User: A lone tryptophan sits among the arginines and lysines of this site on bacterial small ribosomal subunit protein uS17. The binder is an antibody Fv.

Target: MKKRGMKRQLTGTIVSNKMDKTVVVQVERLVKHRLYQKYIRRRAKFAAHDEANVCQVGDKVMITESRPLSKTKRWRVSQILEKAV

Starting design: VH: QVQLVQSGAEVKKPGSSVKVSCKASGGTDSNFLIGWVRQAPGQGLEWVGSVDPASGTTNYARKFQGRVTITADKSSNIAYMELTSLRFEDTAVYYCARAPLDITPNGVPMLLSELDVWGQGTTVTVSS VL: QSALTQPPSASGSPGQSVTISCTGTYNDVDALEDVSWYQQHAGKVPKLMIFELSYRASGVPDRFSGSKSGNTASLTVSGLQAEDEADYYCSSYDVILEEWVFGGGTKLTVL

Backbone model:
């Protein structure tokens, strides 16, 4: 069946979980950089909703785009891919 | 190479408004935000807000919410920052700068946190 | 107060190394994975020196290096030269507040 309404997804690592049901996810990509003549790692942070309040710093997660849950939260944790521990 | 060129110095009275322009030229191979940073005499750098010229989306620092309007005209590559209800403490050099965006293959903008190109600054003096 | 704390001053003699710290105080800036460093000579516009903790911007000499330990990012200037005398600012992006945060700045004096 075709996935209608499919939202964009990113993979990243939890770098902060100091707020109730809110985590900060760092997404990393390799980007070719002309000056360095090679790929370098570029990072951006995303605020994401953790409904179950179970994510821990260091967890690798998938975040999925959602309707705004607050001013800054347009993402939710949809899957924990790898636990830090 | 990318250059950001700003409008000239302004002298304003308290309670009035100022609008500073920032024209981008060169360097069209990437996406970016135009941000505004100010520096009062003898003081550090302070974030004001930004605009994404492609979408018109803005973000304003909490301190300036309600007094600042930031816009962009992508056809001319000019961004504007307007600050209203000017006070003596708004006396500062106002810089525009750009923050790169890395767009993922599925179209998500990744905001890169550096301000890689800066305008020359616009001095705004608020005095009676 | 700034969420990023820098010492107000630092000094060194030509040829020495000087390290300037930038310490996060709360929120997600404690992670400090995205710190940039700017140099500003007196009366001049700030210039990007280091991004993403440790990558040098175009034209920045190798004697400028960046690192992180815990919630403290560091800028190290080795082989100090007279032209390195300037103000140095760290910055990070606060994704919860959607604001750039700057440190208070460090005045580097070359003795």
């Amino acid at each position: 069946m075709k996935k209608r309404g499919m939202k964009r997804q990113l993979t990243g690592t939890i770098v902060s979980n100091k707020m109730d049901k809110t985590v900060v996810v760092q997404v990393e990509r390799l980007v070719k950089h002309r000056l360095y003549q090679k790929y370098i790692r570029r990072r951006a942070k995303f605020a994401a909703h953790d409904e179950a309040n179970v994510c821990q710093v260091g967890d690798k997660v998938m975040i999925t785009e959602s309707r705004p849950l607050s001013k800054t939260k347009r993402w939710r944790v949809s899957q924990i891919l790898e636990k830090a521990v | 190479q990318v250059q950001l060129v700003q409008s000239g110095a302004e002298v304003k009275k308290p309670g009035s408004s100022v609008k500073v322009s920032c024209k981008a030229s060169g360097g069209t191979d990437s996406n970016f935000l135009i941000g505004w940073v100010r520096q009062a005499p003898g003081q550090g750098l302070e974030w004001v807000g930004s605009v994404d010229p492609a979408s018109g989306t803005t973000n304003y620092a909490r301190k300036f919410q309600g007094r600042v309007t930031i816009t962009a005209d992508k056809s001319s590559n000019i961004a504007y920052m307007e600050l209203t209800s000017l006070r003596f403490e708004d006396t500062a050099v106002y810089y525009c700068a750009r923050a790169p965006l890395d767009i993922t293959p599925n179209g998500v903008p990744m905001l890169l946190s550096e301000l890689d190109v800066w305008g020359q600054g616009t001095t705004v003096t608020v005095s009676s | 107060q700034s969420a990023l704390t820098q010492p107000p001053s630092a000094s060194g003699s030509p040829g020495q190394s000087v390290t300037i710290s930038c310490t996060g105080t709360y929120n997600d800036v404690d992670a400090l994975e995205d710190v940039s460093w700017y140099q500003q000579h007196a009366g001049k516009v700030p210039k990007l020196m280091i991004f993403e903790l440790s990558y040098r911007a175009s034209g920045v000499p190798d004697r400028f290096s960046g690192s992180k330990s815990g919630n403290t990012a560091s800028l190290t200037v080795s082989g100090l030269q007279a032209e390195d005398e300037a103000d140095y600012y760290c910055s990070s992006y606060d994704v919860i507040l959607e604001e750039w945060v700057f440190g208070g700045g460090t005045k580097l004096t070359v003795l």

How does the antibody meet the site?

Advisor: All structures and binding outcomes here are computed, not measured. Numbering is sequential along each chain, with H: and L: marking the antibody's heavy and light chains; target residues have no prefix.

That tryptophan, Trp75, joins Arg8, Leu10 and Phe46 around H:Val108 of CDR-H3. Nearby, H:Met110 lies against Val27, Arg29, Ala44 and Phe46. Acidic antibody side chains pair with Arg29, Arg42, Arg43 and Lys45.

User: Would L:Tyr55→Leu/L:Arg56→Tyr help or hurt the predicted interaction?

Advisor: Help, and both mutations carry forward. In CDR-L2, L:Leu55 gives up the tyrosine's packing with Ile40 and hydrogen bond to the Arg41 backbone. L:Tyr56 brushes Tyr36, where the arginine had no steady partner. Shedding positive charge near a basic target may explain the gain.

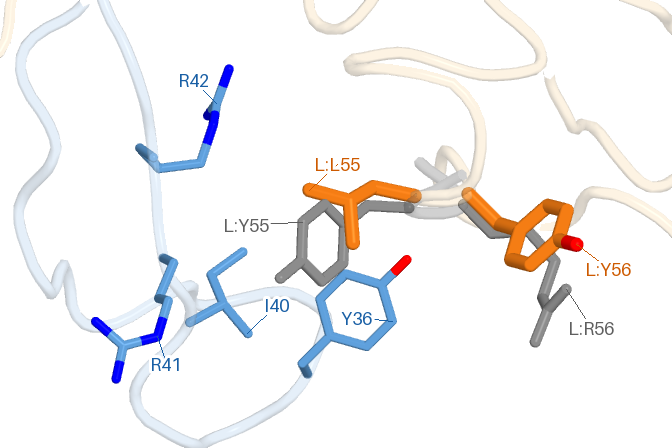
L:Tyr55→Leu/L:Arg56→Tyr near Tyr36, Ile40, Arg41 and Arg42, with old side chains gray, new ones orange and target residues blue. In every panel, a dashed line is a polar contact in that particular model; the text counts only contacts that most of the models share.

User: Would L:Val95→Asp/L:Glu98→Tyr loosen the grip?

Advisor: Yes, the modelled grip loosens greatly, and the pose shifts. In CDR-L3, L:Asp95 loses valine's contact with Val24 and Phe46, a greasy surface probably unsuited to a charge. L:Tyr98 lies against Arg74 instead of Thr72, and the salt bridge from L:Asp34 to Lys45 breaks.

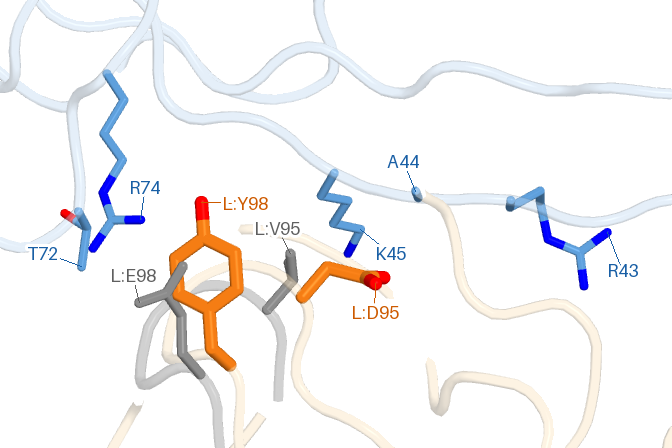
L:Val95→Asp/L:Glu98→Tyr near Ala44, Lys45, Thr72 and Arg74, with the old binder laid onto the new pose.

User: Does L:Tyr93→Ser/L:Glu98→Arg improve affinity?

Advisor: No, predicted affinity drops sharply. L:Ser93 loses the backbone hydrogen bond to Lys45. L:Arg98 still touches Thr72 but brings positive charge close to Arg74, which probably repels it.

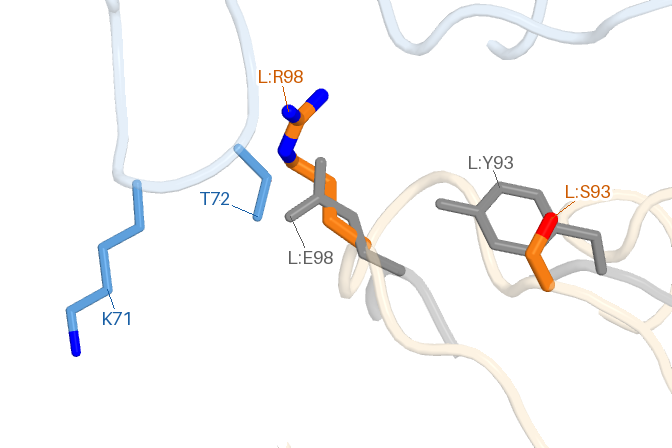
L:Tyr93→Ser/L:Glu98→Arg, shown with Lys71 and Thr72.

User: Is L:Ala31→His/L:Glu52→Thr/L:Ala57→Ile an improvement on the best design so far?

Advisor: No, it is a predicted step backward. L:Glu52 bridges Arg42 and Arg43 and hydrogen-bonds to the Arg43 backbone; short, neutral threonine does none of this. L:His31 also gives up alanine's fit against Val15, while position L:57 stays out of contact.

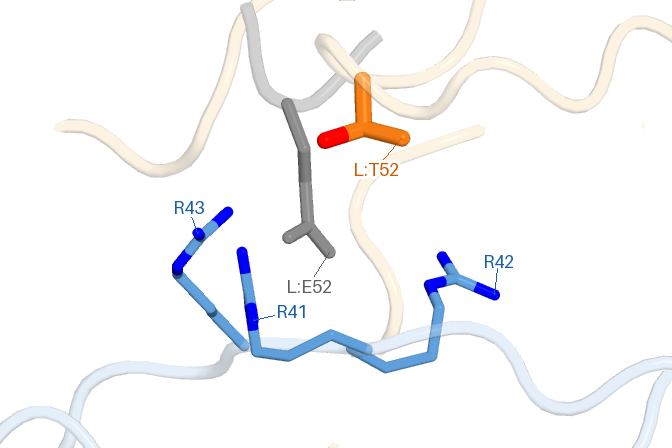
L:Glu52→Thr beside Arg41, Arg42 and Arg43.

User: After H:Asn59→Tyr/L:Asp30→His, does binding go down?

Advisor: Yes, computed binding goes down. L:Asp30 in CDR-L1 forms a salt bridge with Lys18, whereas histidine only grazes Val15 and Val57. Neither residue at H:59 engages the target, so the lost charge pair is the likelier cause.

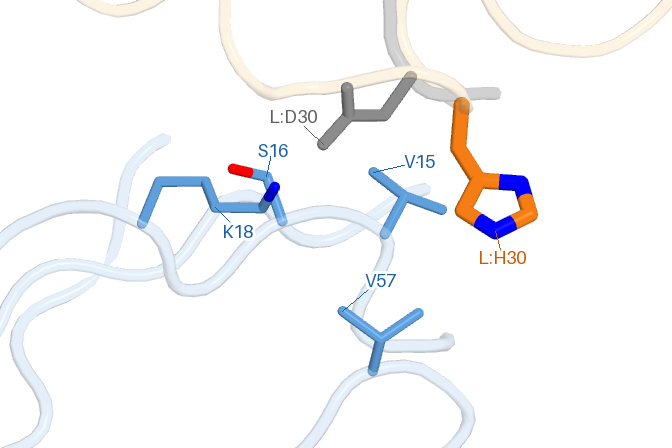
L:Asp30→His near Val15, Ser16, Lys18 and Val57.

User: Would H:Ser113→Asp/L:Ile96→Leu help or hurt?

Advisor: It is predicted to hurt. L:Leu96 keeps isoleucine's contacts with Met19 and Val24, and H:Asp113, like the serine, has no partner. Elsewhere the salt bridges to Arg43 and Lys45 disappear, though the local contacts don't explain why.

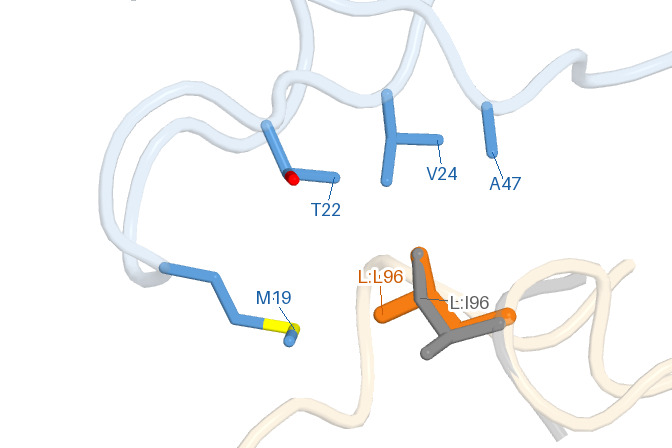
L:Ile96→Leu near Met19, Thr22, Val24 and Ala47.

User: Would the L:Asp28→Thr/L:Leu55→Val candidate lose grip?

Advisor: Yes, its predicted grip loosens. L:Val55 settles against Ile40, which leucine only skims, but H:Thr104 loses contact with Arg29. Neither residue at L:28 has a steady partner, though removing an acid may weaken the overall attraction to this target.

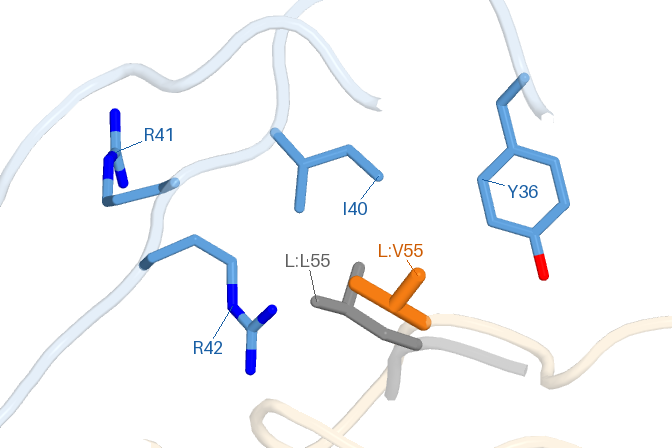
L:Leu55→Val near Tyr36, Ile40, Arg41 and Arg42.

User: Does affinity improve with L:Glu52→Asp/L:Ser58→Thr?

Advisor: No, computed affinity is about steady, and the mutations are not kept. The shorter L:Asp52 holds the Arg42 salt bridge and the bond to the Arg43 backbone, but loses the Arg43 salt bridge. Keeping an acid here seems to suffice. L:Thr58 brushes Leu35, as serine does.

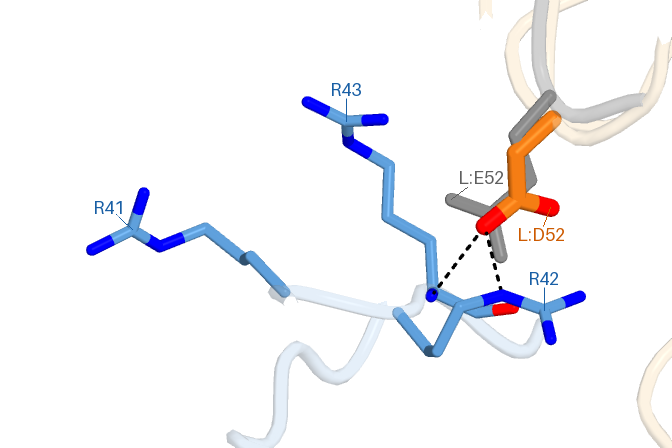
L:Glu52→Asp beside Arg41, Arg42 and Arg43.

User: Is H:Leu111→Phe/L:Phe51→Leu/L:Ile96→Val an improvement?

Advisor: No, the model makes it a large step backward. The framework residue L:Phe51 rests against Arg42, a contact leucine loses. H:Phe111 loses a faint touch on Arg43 and Ala44, and L:Val96 lets go of Val24 while gaining a backbone hydrogen bond with Thr72. The Arg43 and Lys45 salt bridges also vanish, and no single mutation can be blamed.

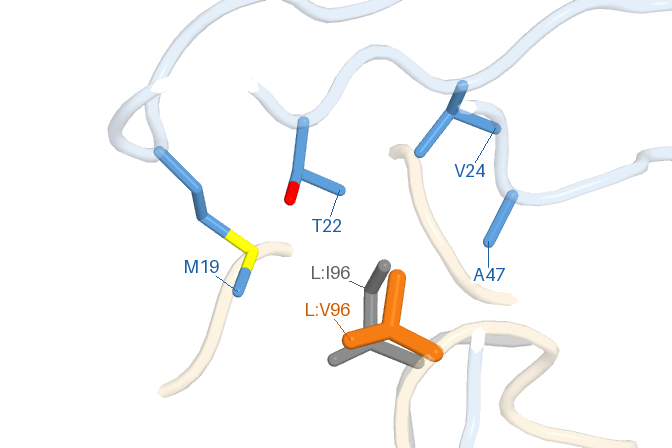
L:Ile96→Val near Met19, Thr22, Val24 and Ala47.

User: Does binding fall after H:Asn59→Asp/H:Leu112→Arg/L:Tyr56→Trp?

Advisor: Yes, predicted binding falls a long way. H:Leu112 lies against Arg42, so arginine there puts like charges together, a plausible source of repulsion. The Arg43 and Lys45 salt bridges break too. L:Trp56 loses the light touch on Tyr36, and H:Asp59 has no partner.

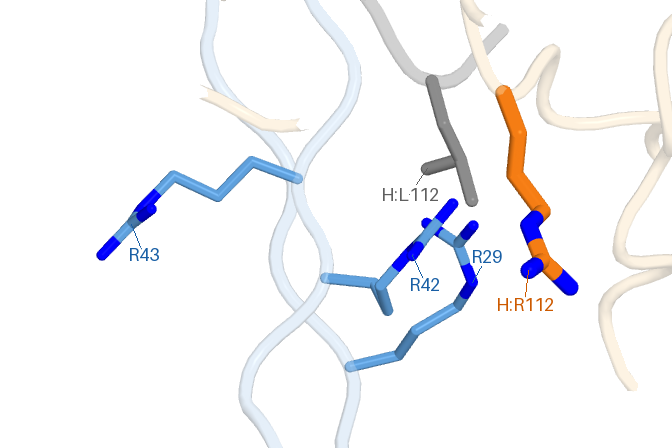
H:Leu112→Arg near Arg29, Arg42 and Arg43.

User: Would H:Phe32→Tyr/L:Leu55→Tyr help or hurt?

Advisor: Neither, really, by prediction, so the best design so far stands. L:Tyr55 regains Ile40 and the Arg41 backbone bond and also reaches Tyr36, while position H:32 makes no steady contact. Since restoring this tyrosine changes little, the first candidate's gain probably came from L:Arg56→Tyr.

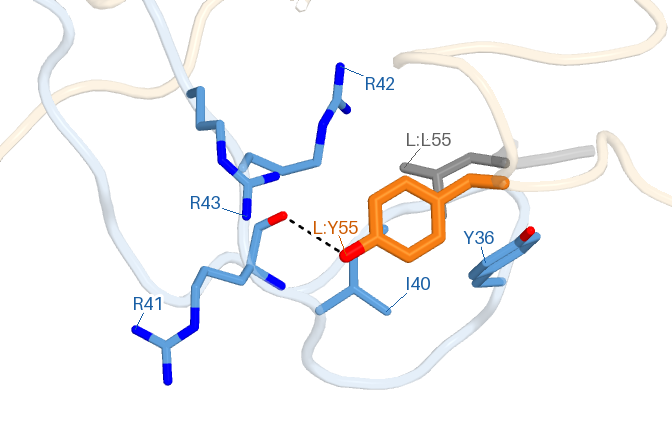
L:Leu55→Tyr near Tyr36, Ile40, Arg41, Arg42 and Arg43.

User: Would L:Glu52→Trp/L:Val95→Ile weaken the hold on the target?

Advisor: Yes, the modelled hold is far weaker. L:Ile95 preserves valine's contacts with Val24, Lys45 and Phe46. L:Trp52 touches Arg42 but forfeits the glutamate's salt bridges and hydrogen bond, and L:Phe51 comes off Arg42. Bulk seems a poor substitute for charge here.

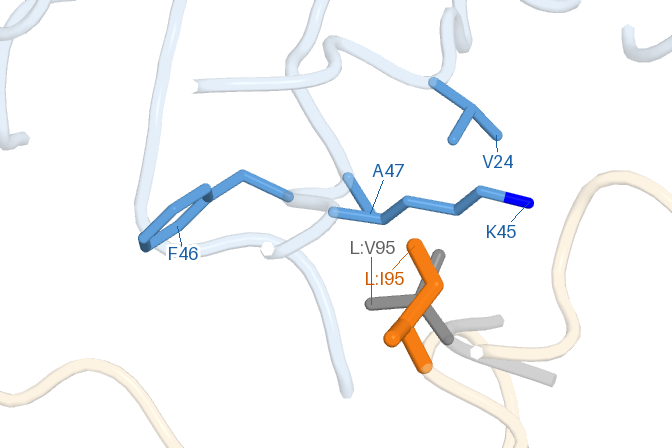
L:Val95→Ile near Val24, Lys45, Phe46 and Ala47.

User: Does L:Tyr56→Ile/L:Ala57→Ile/L:Glu98→Asp raise affinity?

Advisor: No, predicted affinity drops. L:Ile56 still grazes Tyr36, L:Ile57 has no partner, and L:Asp98 stays against Thr72. These nearly unchanged contacts don't explain the loss.

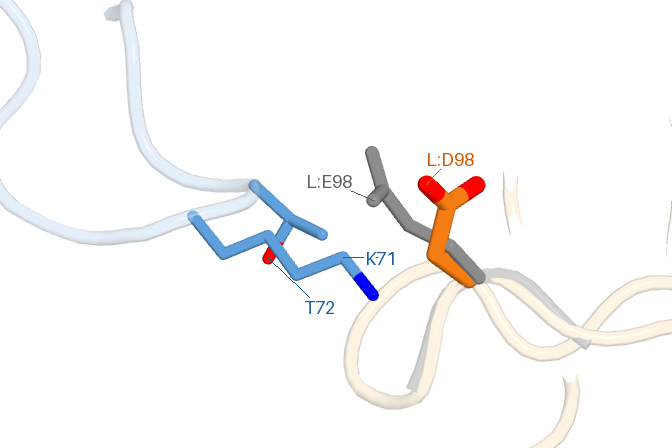
L:Glu98→Asp beside Lys71 and Thr72.

User: Does L:Tyr56→Trp/L:Ile96→Ser/L:Glu98→Gln improve on the best design so far?

Advisor: No, it is a computed step backward. L:Trp56 gains a backbone hydrogen bond with Tyr36, but the small, polar L:Ser96 keeps only Met19 and loses Val24. L:Gln98 still meets Thr72, without a negative charge. Less nonpolar cover and less charge could both contribute.

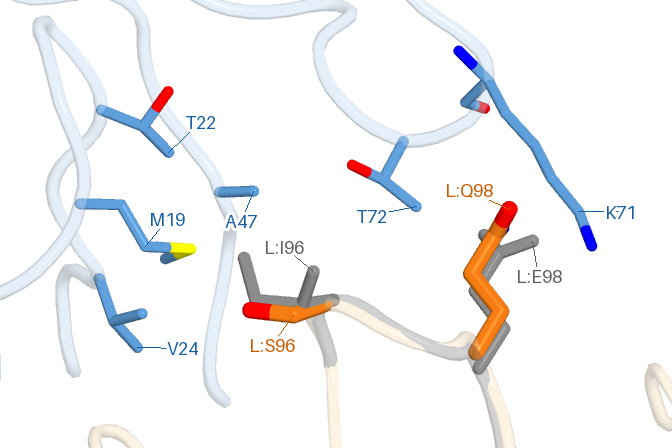
L:Ile96→Ser/L:Glu98→Gln near Met19, Thr22, Val24, Ala47, Lys71 and Thr72.

User: After H:Val108→Asp/L:Asp28→Gln, does binding decline?

Advisor: Yes, predicted binding declines steeply, and the model cannot place the antibody reliably. L:Asp28 has no steady contact to lose, but H:Val108 nestles among Arg8, Leu10, Phe46 and Trp75. Burying a carboxylate in that largely nonpolar spot is probably costly, even beside an arginine.

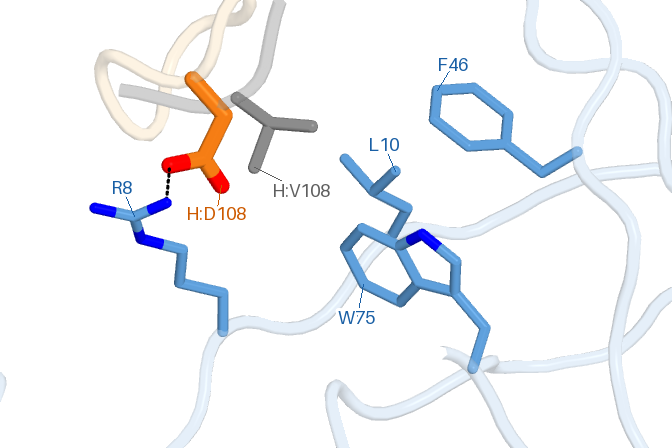
H:Val108→Asp among Arg8, Leu10, Phe46 and Trp75.

User: Would H:Asp102→Tyr/H:Ile103→Asp/H:Gly107→Val help or hurt?

Advisor: It is predicted to hurt badly, leaving no trustworthy pose. In the best design so far, H:Asp102 pairs with Arg29 and touches Val31, H:Ile103 skims Arg29, and the H:Gly107 backbone hydrogen-bonds to Arg8. Tyrosine cannot form the salt bridge, and valine may distort a loop shape that glycine allows.

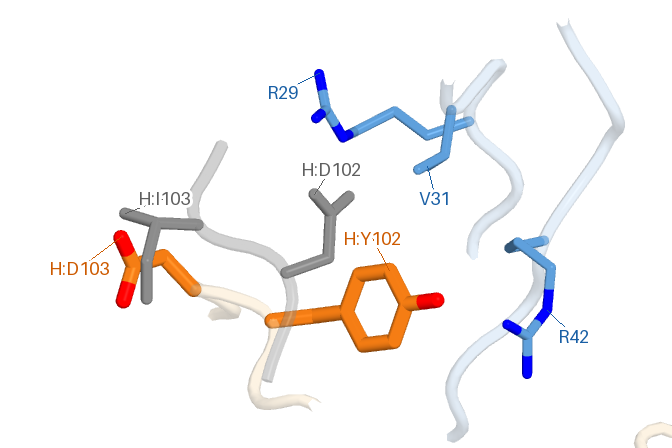
H:Asp102→Tyr/H:Ile103→Asp near Arg29, Val31 and Arg42, with the variant laid onto the earlier design's pose.

User: Would H:Leu112→Phe/L:Leu55→Thr/L:Leu97→Arg lose grip?

Advisor: No, its predicted grip tightens, and it becomes the best design so far. H:Phe112 extends leucine's Arg42 contact to Arg43 and Ala44, and an aromatic face suits arginine's flat, charged end. L:Thr55 gives up leucine's faint contacts, L:Arg97 has no partner, and L:Ile96 gains a backbone hydrogen bond with Thr72. The ring is the likeliest contributor, though no candidate isolates it.

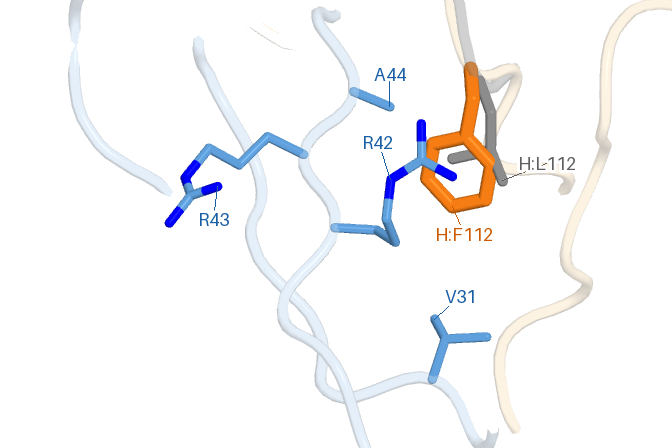
H:Leu112→Phe near Val31, Arg42, Arg43 and Ala44.

User: Does H:Asn106→Thr/L:Glu52→Asp improve affinity?

Advisor: No, predicted affinity drops. H:Thr106 leans against Arg8 instead of hydrogen-bonding to the Gln9 backbone, and H:Val108 slips off Leu10. L:Asp52 again loses the Arg43 salt bridge. That mutation appeared tolerable earlier, in a different background, so suspicion falls on losing the asparagine.

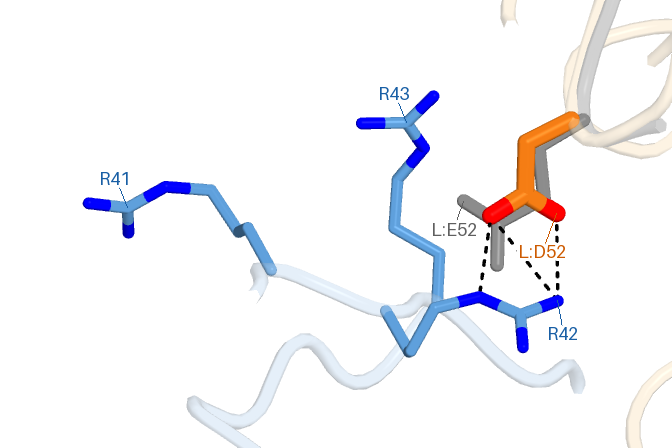
L:Glu52→Asp beside Arg41, Arg42 and Arg43.

User: Which design comes out best overall?

Advisor: The one carrying H:Leu112→Phe/L:Tyr55→Thr/L:Arg56→Tyr/L:Leu97→Arg relative to the start. It is predicted to bind better than the starting design, with a confidently modelled interface.

Final design: VH: QVQLVQSGAEVKKPGSSVKVSCKASGGTDSNFLIGWVRQAPGQGLEWVGSVDPASGTTNYARKFQGRVTITADKSSNIAYMELTSLRFEDTAVYYCARAPLDITPNGVPMLFSELDVWGQGTTVTVSS VL: QSALTQPPSASGSPGQSVTISCTGTYNDVDALEDVSWYQQHAGKVPKLMIFELSTYASGVPDRFSGSKSGNTASLTVSGLQAEDEADYYCSSYDVIREEWVFGGGTKLTVL

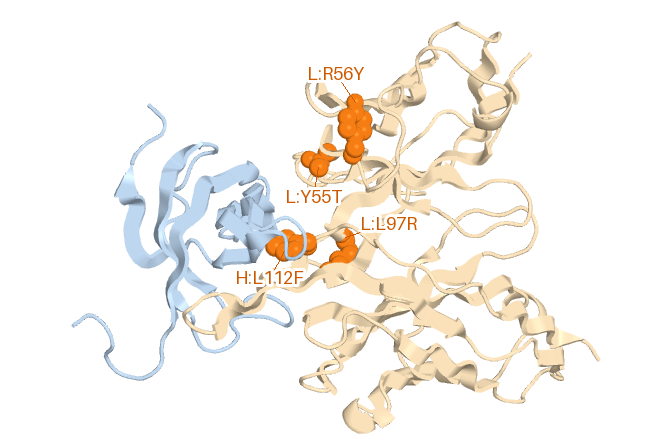
The whole final complex, with the target pale blue, the binder pale orange and side chains that differ from the start as orange spheres.

User: What does this target want from a binder?

Advisor: The predictions favor nonpolar anchors surrounded by acids, though mutations came in groups, so each position's role is inferred. CDR-H3 supplies H:Val108 against Leu10, Phe46 and Trp75, the untested H:Met110 alongside, and an aromatic H:Phe112 over Arg42 to Ala44. H:Asn106 and H:Gly107 add hydrogen bonds to Gln9 and Arg8. The light chain supplies L:Phe51 against Arg42, L:Tyr93 bonded through its backbone to Lys45, and branched nonpolar side chains at L:95 and L:96 near Phe46, Val24 and Met19.

Acids are favored at H:102 for Arg29, H:114 and L:52 for Arg42, L:34 for Lys45 and L:30 for Lys18, with glutamate also kept at L:98. Position L:55 accepts varied side chains. The predictions argue against acids at the nonpolar anchors H:108 and L:95, neutral replacements for salt-bridging acids, and arginine at H:112 or L:98, where it faces the target's own positive charges.